# Fitting a helical minibinder to an acylphosphatase surface

A surface that mixes charged and nonpolar groups poses a double problem: a binder must cover the greasy patches without leaving the neighboring charges poorly partnered. The target here, an acylphosphatase from Niabella, offers such a site, with lysine, arginine and aspartate side chains close to tryptophan, leucine and isoleucine. The binder is a helical protein of 93 residues.

Target sequence: MKTKKIVITGKVQGVFFRKSAKEQADIMGILGTAENQSDGSVLIYAAGDEEPLQRFTDWCRKGPANATVTQVEVTDVPETQEYRWFEILG

Starting binder: SEEMREVFDQLDEEEAKIGYEFLQALAEGFFNKGYNYYELHKLLMKFIKEHGLSPRAQELFYKLASVFRKMMEKYVKEEEGEEKKLKEEEEEQ

Backbone model:
Amino acid sequence: MKTKKIVITGKVQGVFFRKSAKEQADIMGILGTAENQSDGSVLIYAAGDEEPLQRFTDWCRKGPANATVTQVEVTDVPETQEYRWFEILG
Amino acid sequence: SEEMREVFDQLDEEEAKIGYEFLQALAEGFFNKGYNYYELHKLLMKFIKEHGLSPRAQELFYKLASVFRKMMEKYVKEEEGEEKKLKEEEEEQ
């Protein structure tokens, strides 16, 4: 199991991005969190196996229909938090 | 639940039997073994492989897992709310 920090920039708040991300994560067996940031980005911590994580990351580059994704920054991070499921914060 | 019934209505008799076994395994994993959703997803993959489920049946089993996860999130939130109430009542005494 690996954890990735994913920062999604663009028109990504107020378009059901976090809700859509949870739906995808649950299907793919991805744990973690999704949170709107004050700068307009969406911050996601995603934990799972490498192949499902890559599919989840690829989905994030597109987002839901009403989103416009301009940048996706992906960073590998140490597992420092135990997740039970994928949760929307805030 | 009605969502569970709707999925089972789309399964044939053999698939439905496997579906009940799958739901029992999910419940055992979650309640008795403390499985998180990553581990529950591994159970789904195991059932798909071991039973050679058709692509159509696989979609339906993904939906069974989705309904189960929704029920468990609701269950945990209700339990947490109950614990908060008891804690607040103790503090008032």

The structures and every effect on binding described here are computed, not measured.

In the starting model, binder helix 3 and the loop before it lie against the target's M28, G29, L31, D49, R84 and W85. Binder helix 4 meets target K22, D26, I27 and W85. Each step edits the incumbent, the best design so far, and is compared with it. Edits always refer to the binder.

## The contacts around target W85

Step 1, E73D, is predicted to weaken binding sharply, and no reliable pose emerges. In the incumbent, E73 on helix 4 forms a salt bridge with target K22 and packs against W85, despite the like charge of D26 nearby. Aspartate keeps the charge but is one methylene shorter, so reach probably matters.

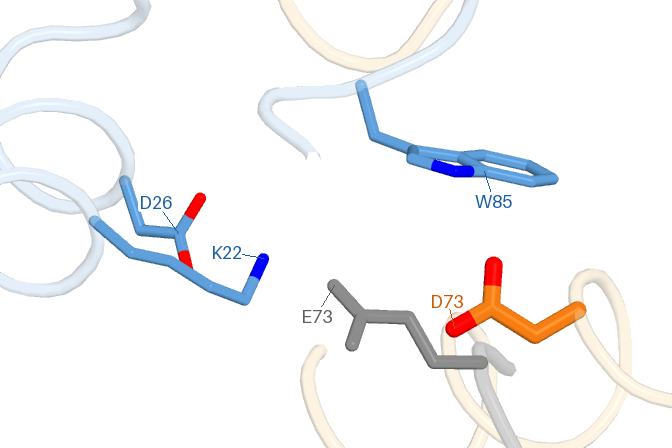
E73D beside target K22, D26 and W85, with the old side chain in gray, the new one in orange and target residues in blue. Each close-up shows one of several predicted models, with close polar atoms joined by dashes; the text goes by what most predictions agree on, which may be fewer bonds.

Step 2, N36W+H41I, also weakens predicted binding greatly and leaves the binder's placement uncertain. Loop residue N36 normally rests on target L31 and R84, and H41 of helix 3 on M28 and G29. A bulky indole or a branched isoleucine might fit poorly, but their effects cannot be separated.

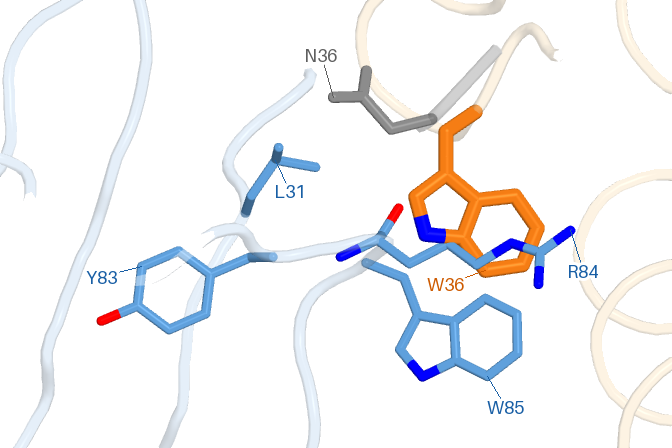
N36W near target L31, Y83, R84 and W85, with the variant laid onto the earlier pose.

Y37K, step 3, is predicted to weaken binding severely, again without a dependable pose. Y37 on helix 3 packs against target W85 and makes a backbone-to-backbone hydrogen bond with R84. Lysine may bring an unwelcome charge close to that arginine and the nonpolar L31.

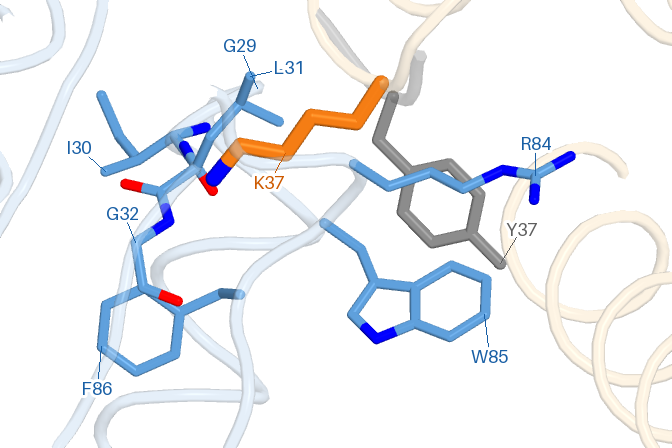
Y37K near target L31, R84 and W85, with the variant laid onto the earlier pose.

Step 4, Y37N+M72F, is predicted to weaken binding. N37 keeps both the backbone bond to target R84 and the contact with W85. On helix 4, where M72 only grazes W85, F72 lies against both R84 and W85. The added contact does not explain the loss, and either edit could be responsible.

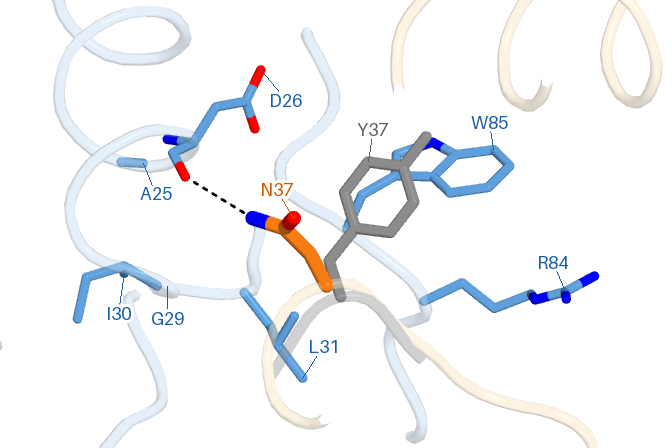
Y37N among target D26, L31, R84 and W85.

Step 5, Y37A+E91Q, is predicted to strengthen binding and becomes the incumbent. A37 preserves the backbone bond to target R84 and still touches W85. Binder M72 now settles against W85, while N36 loses contact with target L31. Removing the ring may let the helices sit differently around the tryptophan. Position 91, near the end of helix 4, has no lasting contact in either form, but its edit cannot be ruled out as a contributor.

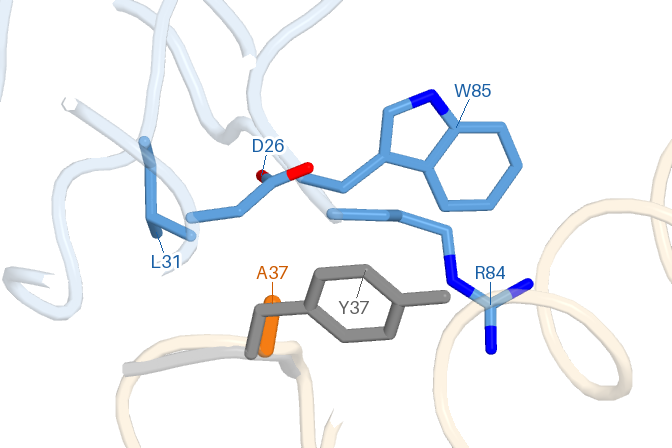
Y37A with target D26, L31, R84 and W85.

## The tail and the face toward target D26

Q93P, step 6, leaves predicted binding essentially unchanged and is not kept. The terminal glutamine has no persistent partner, whereas proline lies against target G14 and F16. A new contact at a presumably mobile chain end need not add stability.

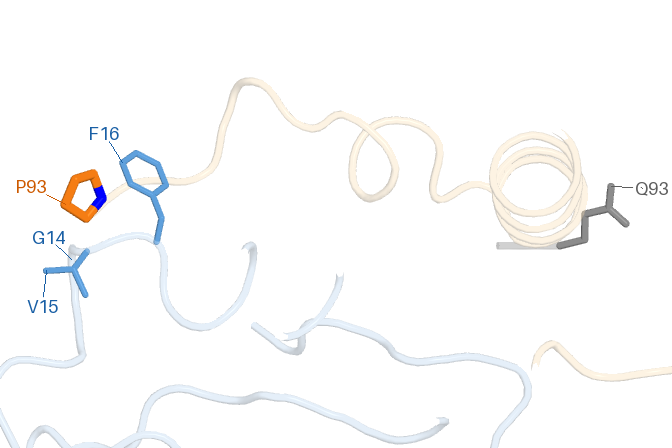
Q93P near target G14, V15 and F16, with the old binder laid onto the new pose.

Step 7, A65F+E89L, strengthens predicted binding, and both helix 4 edits are carried forward. Neither original residue holds a contact. F65 only brushes target D26, and L89 remains unengaged. Elsewhere, binder H41 gains a hydrogen bond to the backbone of target I27, while binder R69 approaches the like charge of K22. A subtle reseating could explain the gain, though neither edit can claim it alone.

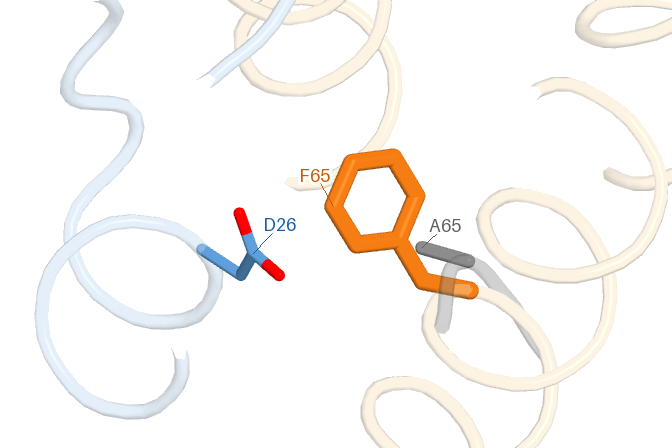
A65F beside target D26.

With K42E+R69P, step 8, binding is predicted to weaken drastically, and no trustworthy pose remains. The incumbent's K42, on helix 3, forms a salt bridge with target D49. Its R69, on helix 4, forms one with D26 and also packs against it. Glutamate would face a like charge, and proline both removes a charge and tends to disrupt a helix. Either could suffice.

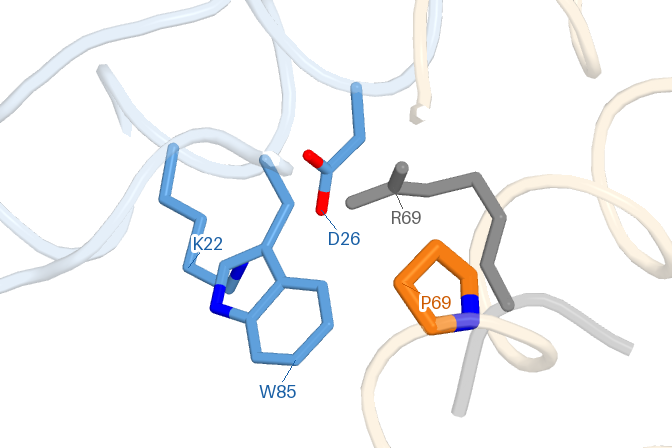
R69P near target K22, D26 and W85.

Step 9, S66L, is predicted to strengthen binding and gives a new incumbent. Serine at this helix 4 position makes no regular contact, but leucine reaches target D26, and binder R69 stops packing against that residue. Even a charged residue has carbon atoms to cover, and leucine probably supplies that cover while also suiting a helix.

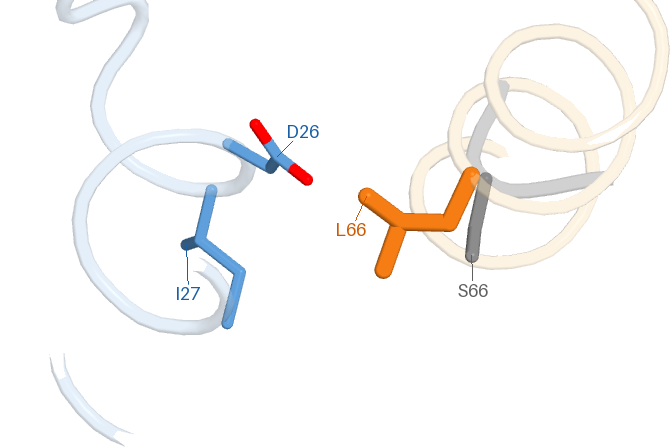
S66L beside target D26 and I27.

## The pair of helices and the adjoining loop

E73R, step 10, is predicted to weaken binding heavily, with no well-defined pose. The glutamate that pairs with target K22 and touches W85 becomes a longer, positive residue. Although target D26 might seem to invite arginine, the pairing with K22 appears to matter more. Together with E73D, this suggests that both charge and length count.

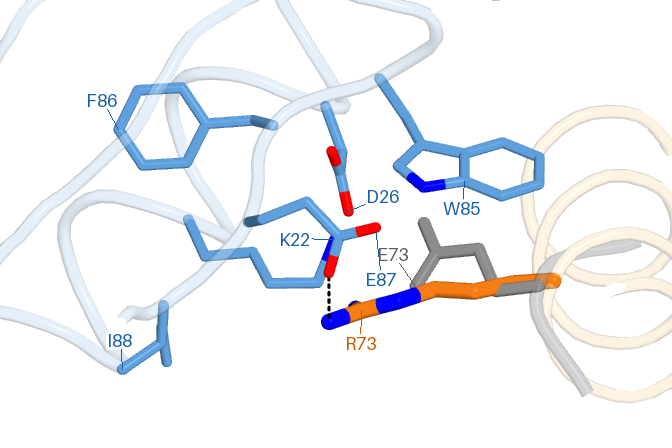
E73R near target K22, D26, W85 and F86.

Step 11, A37M, greatly weakens predicted binding. Methionine retains the backbone bond and the contact with target W85, and adds packing on R84. Binder R69 gains contacts with target D26 and W85 and a hydrogen bond to the F86 backbone. Meanwhile binder M72 leaves W85, and E73 moves away from target D26. The longer side chain seems to shift helix 4 into a poorer arrangement, despite the new contacts.

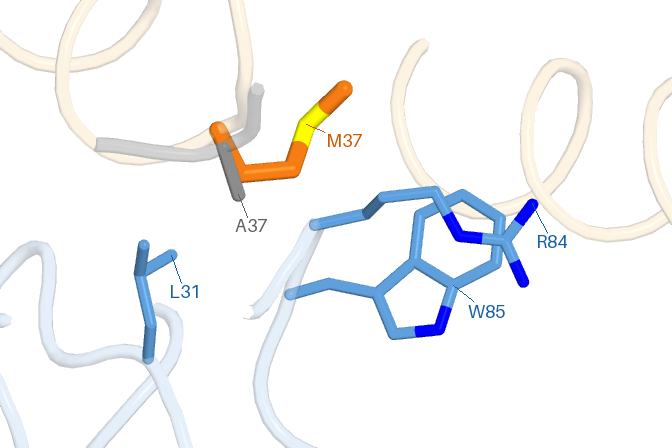
A37M with target L31, R84 and W85.

L66N, step 12, is predicted to weaken binding. Asparagine loses leucine's contact with target D26, and binder R69 packs there again. Serine and asparagine both fall short of leucine, which supports a preference for a larger, nonpolar side chain.

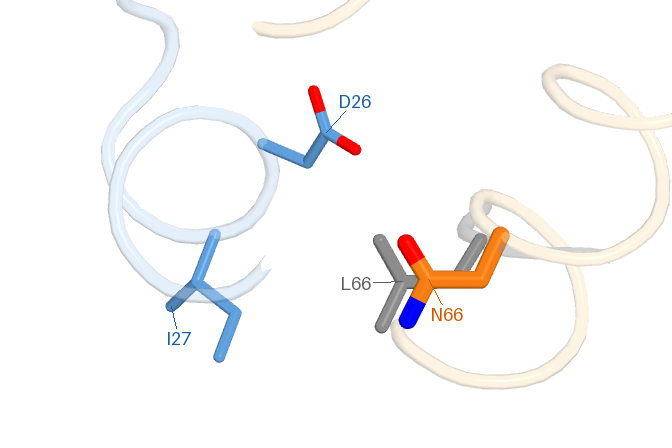
L66N beside target D26 and I27.

Step 13, E73R+Q93P, brings a steep weakening of predicted binding and no credible pose. The salt bridge partner of target K22 is again reversed in charge, and the tail edit offers no rescue. Since E73R does similar damage alone, it is the likely cause.

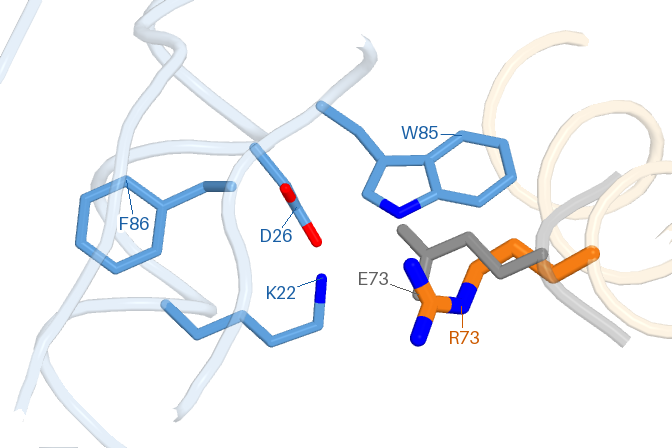
E73R near target K22, D26, W85 and F86.

For step 14, N36E+V76I, the prediction is much weaker binding and an unresolved pose. In the incumbent, N36 touches target R84, and V76 on helix 4 touches W85. Glutamate might be expected to suit arginine, and isoleucine adds only one carbon, so the old contacts offer no clear explanation. Which edit does the harm is unknown.

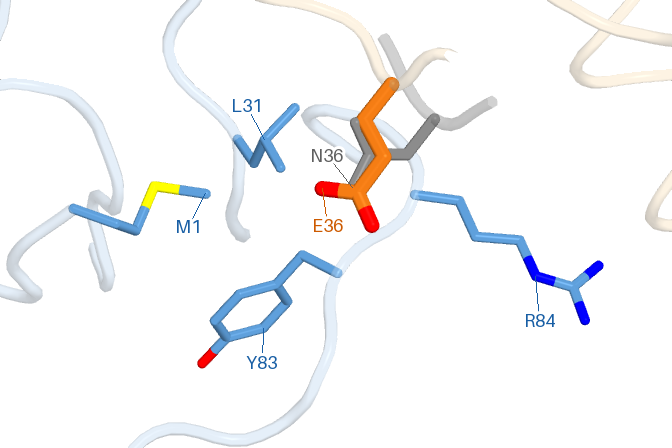
N36E among target M1, L31, Y83 and R84.

## The binder's periphery

Step 15, E90D+Q93P, has no appreciable effect on predicted binding, so the incumbent stands. Neither C-terminal position engages the target before or after. The proline contact from step 6 does not recur, suggesting that it is incidental.

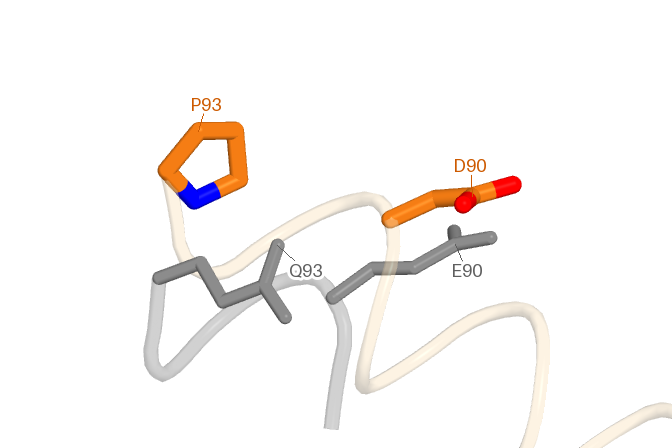
E90D+Q93P, with the old binder laid onto the new pose and no target residue close enough to draw.

D12S+Q24A, step 16, is predicted neither to strengthen nor to weaken binding, and is set aside. Position 12 lies in a loop and position 24 in helix 2, and neither holds a target contact in either form.

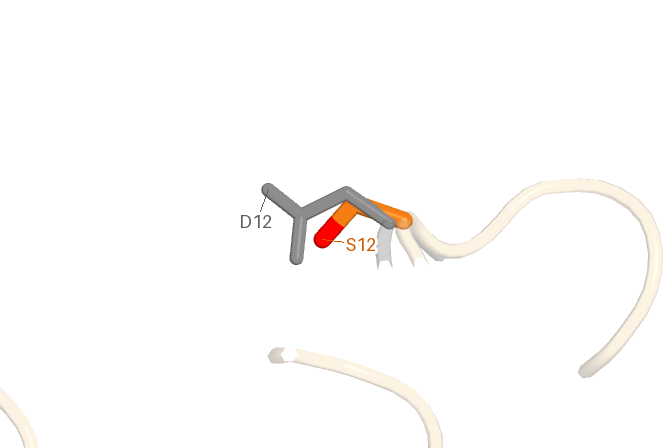
D12S, with no target residue close enough to draw.

Predicted binding is also about level after step 17, E92Q, which is not adopted. The edit removes a charge from the end of helix 4, where neither glutamate nor glutamine has a stable target partner.

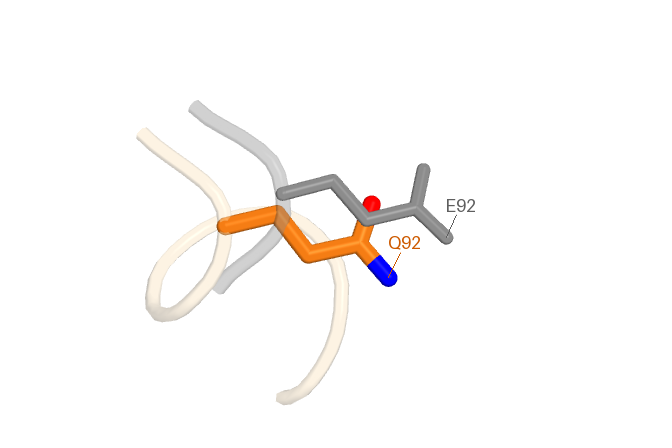
E92Q, with no target residue close enough to draw.

## What this surface favors

The best design is the incumbent from step 9, carrying Y37A+A65F+S66L+E89L+E91Q. It is predicted to bind far more strongly than the starting binder, and its interface is modelled with confidence.

Final binder: SEEMREVFDQLDEEEAKIGYEFLQALAEGFFNKGYNAYELHKLLMKFIKEHGLSPRAQELFYKLFLVFRKMMEKYVKEEEGEEKKLKELEQEQ

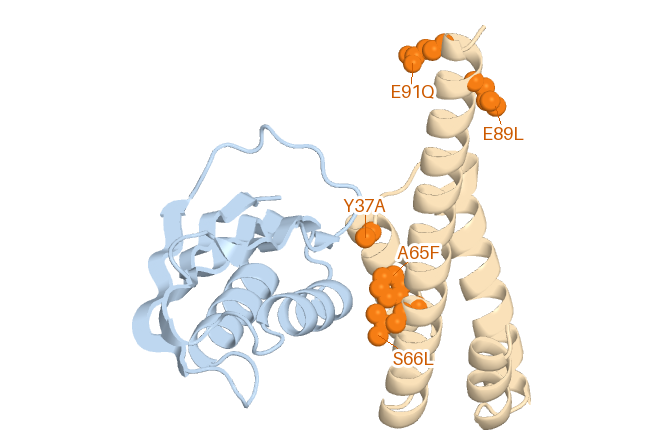
The final complex, with the target in pale blue, the binder in pale orange and side chains that differ from the start as orange spheres.

The predictions favor a binder that surrounds target W85 with A37, M72, E73 and V76, while the backbone at position 37 hydrogen-bonds to target R84. Alanine is the preferred side chain there among those tried, and lysine and methionine are costly. Position 73 calls for glutamate, which reaches target K22, and position 66 for a nonpolar side chain such as leucine against target D26.

The favored design also pairs K42 with target D49 and R69 with target D26, rests N36 on target R84, and offers H41 to the backbone of target I27. These residues change only in paired edits, so their individual importance is less certain. Binder Y38, which packs on target M1, L31 and G48 and hydrogen-bonds to D49, and binder Y62, against target I27, complete the interface but remain untested.

The predictions argue against shortening or reversing the charge at binder position 73, placing a small polar residue at 66, or combining an acid at 42 with proline at 69. They also give little reason to chase contacts for their own sake, since those added at the tail or by methionine at 37 bring no computed gain.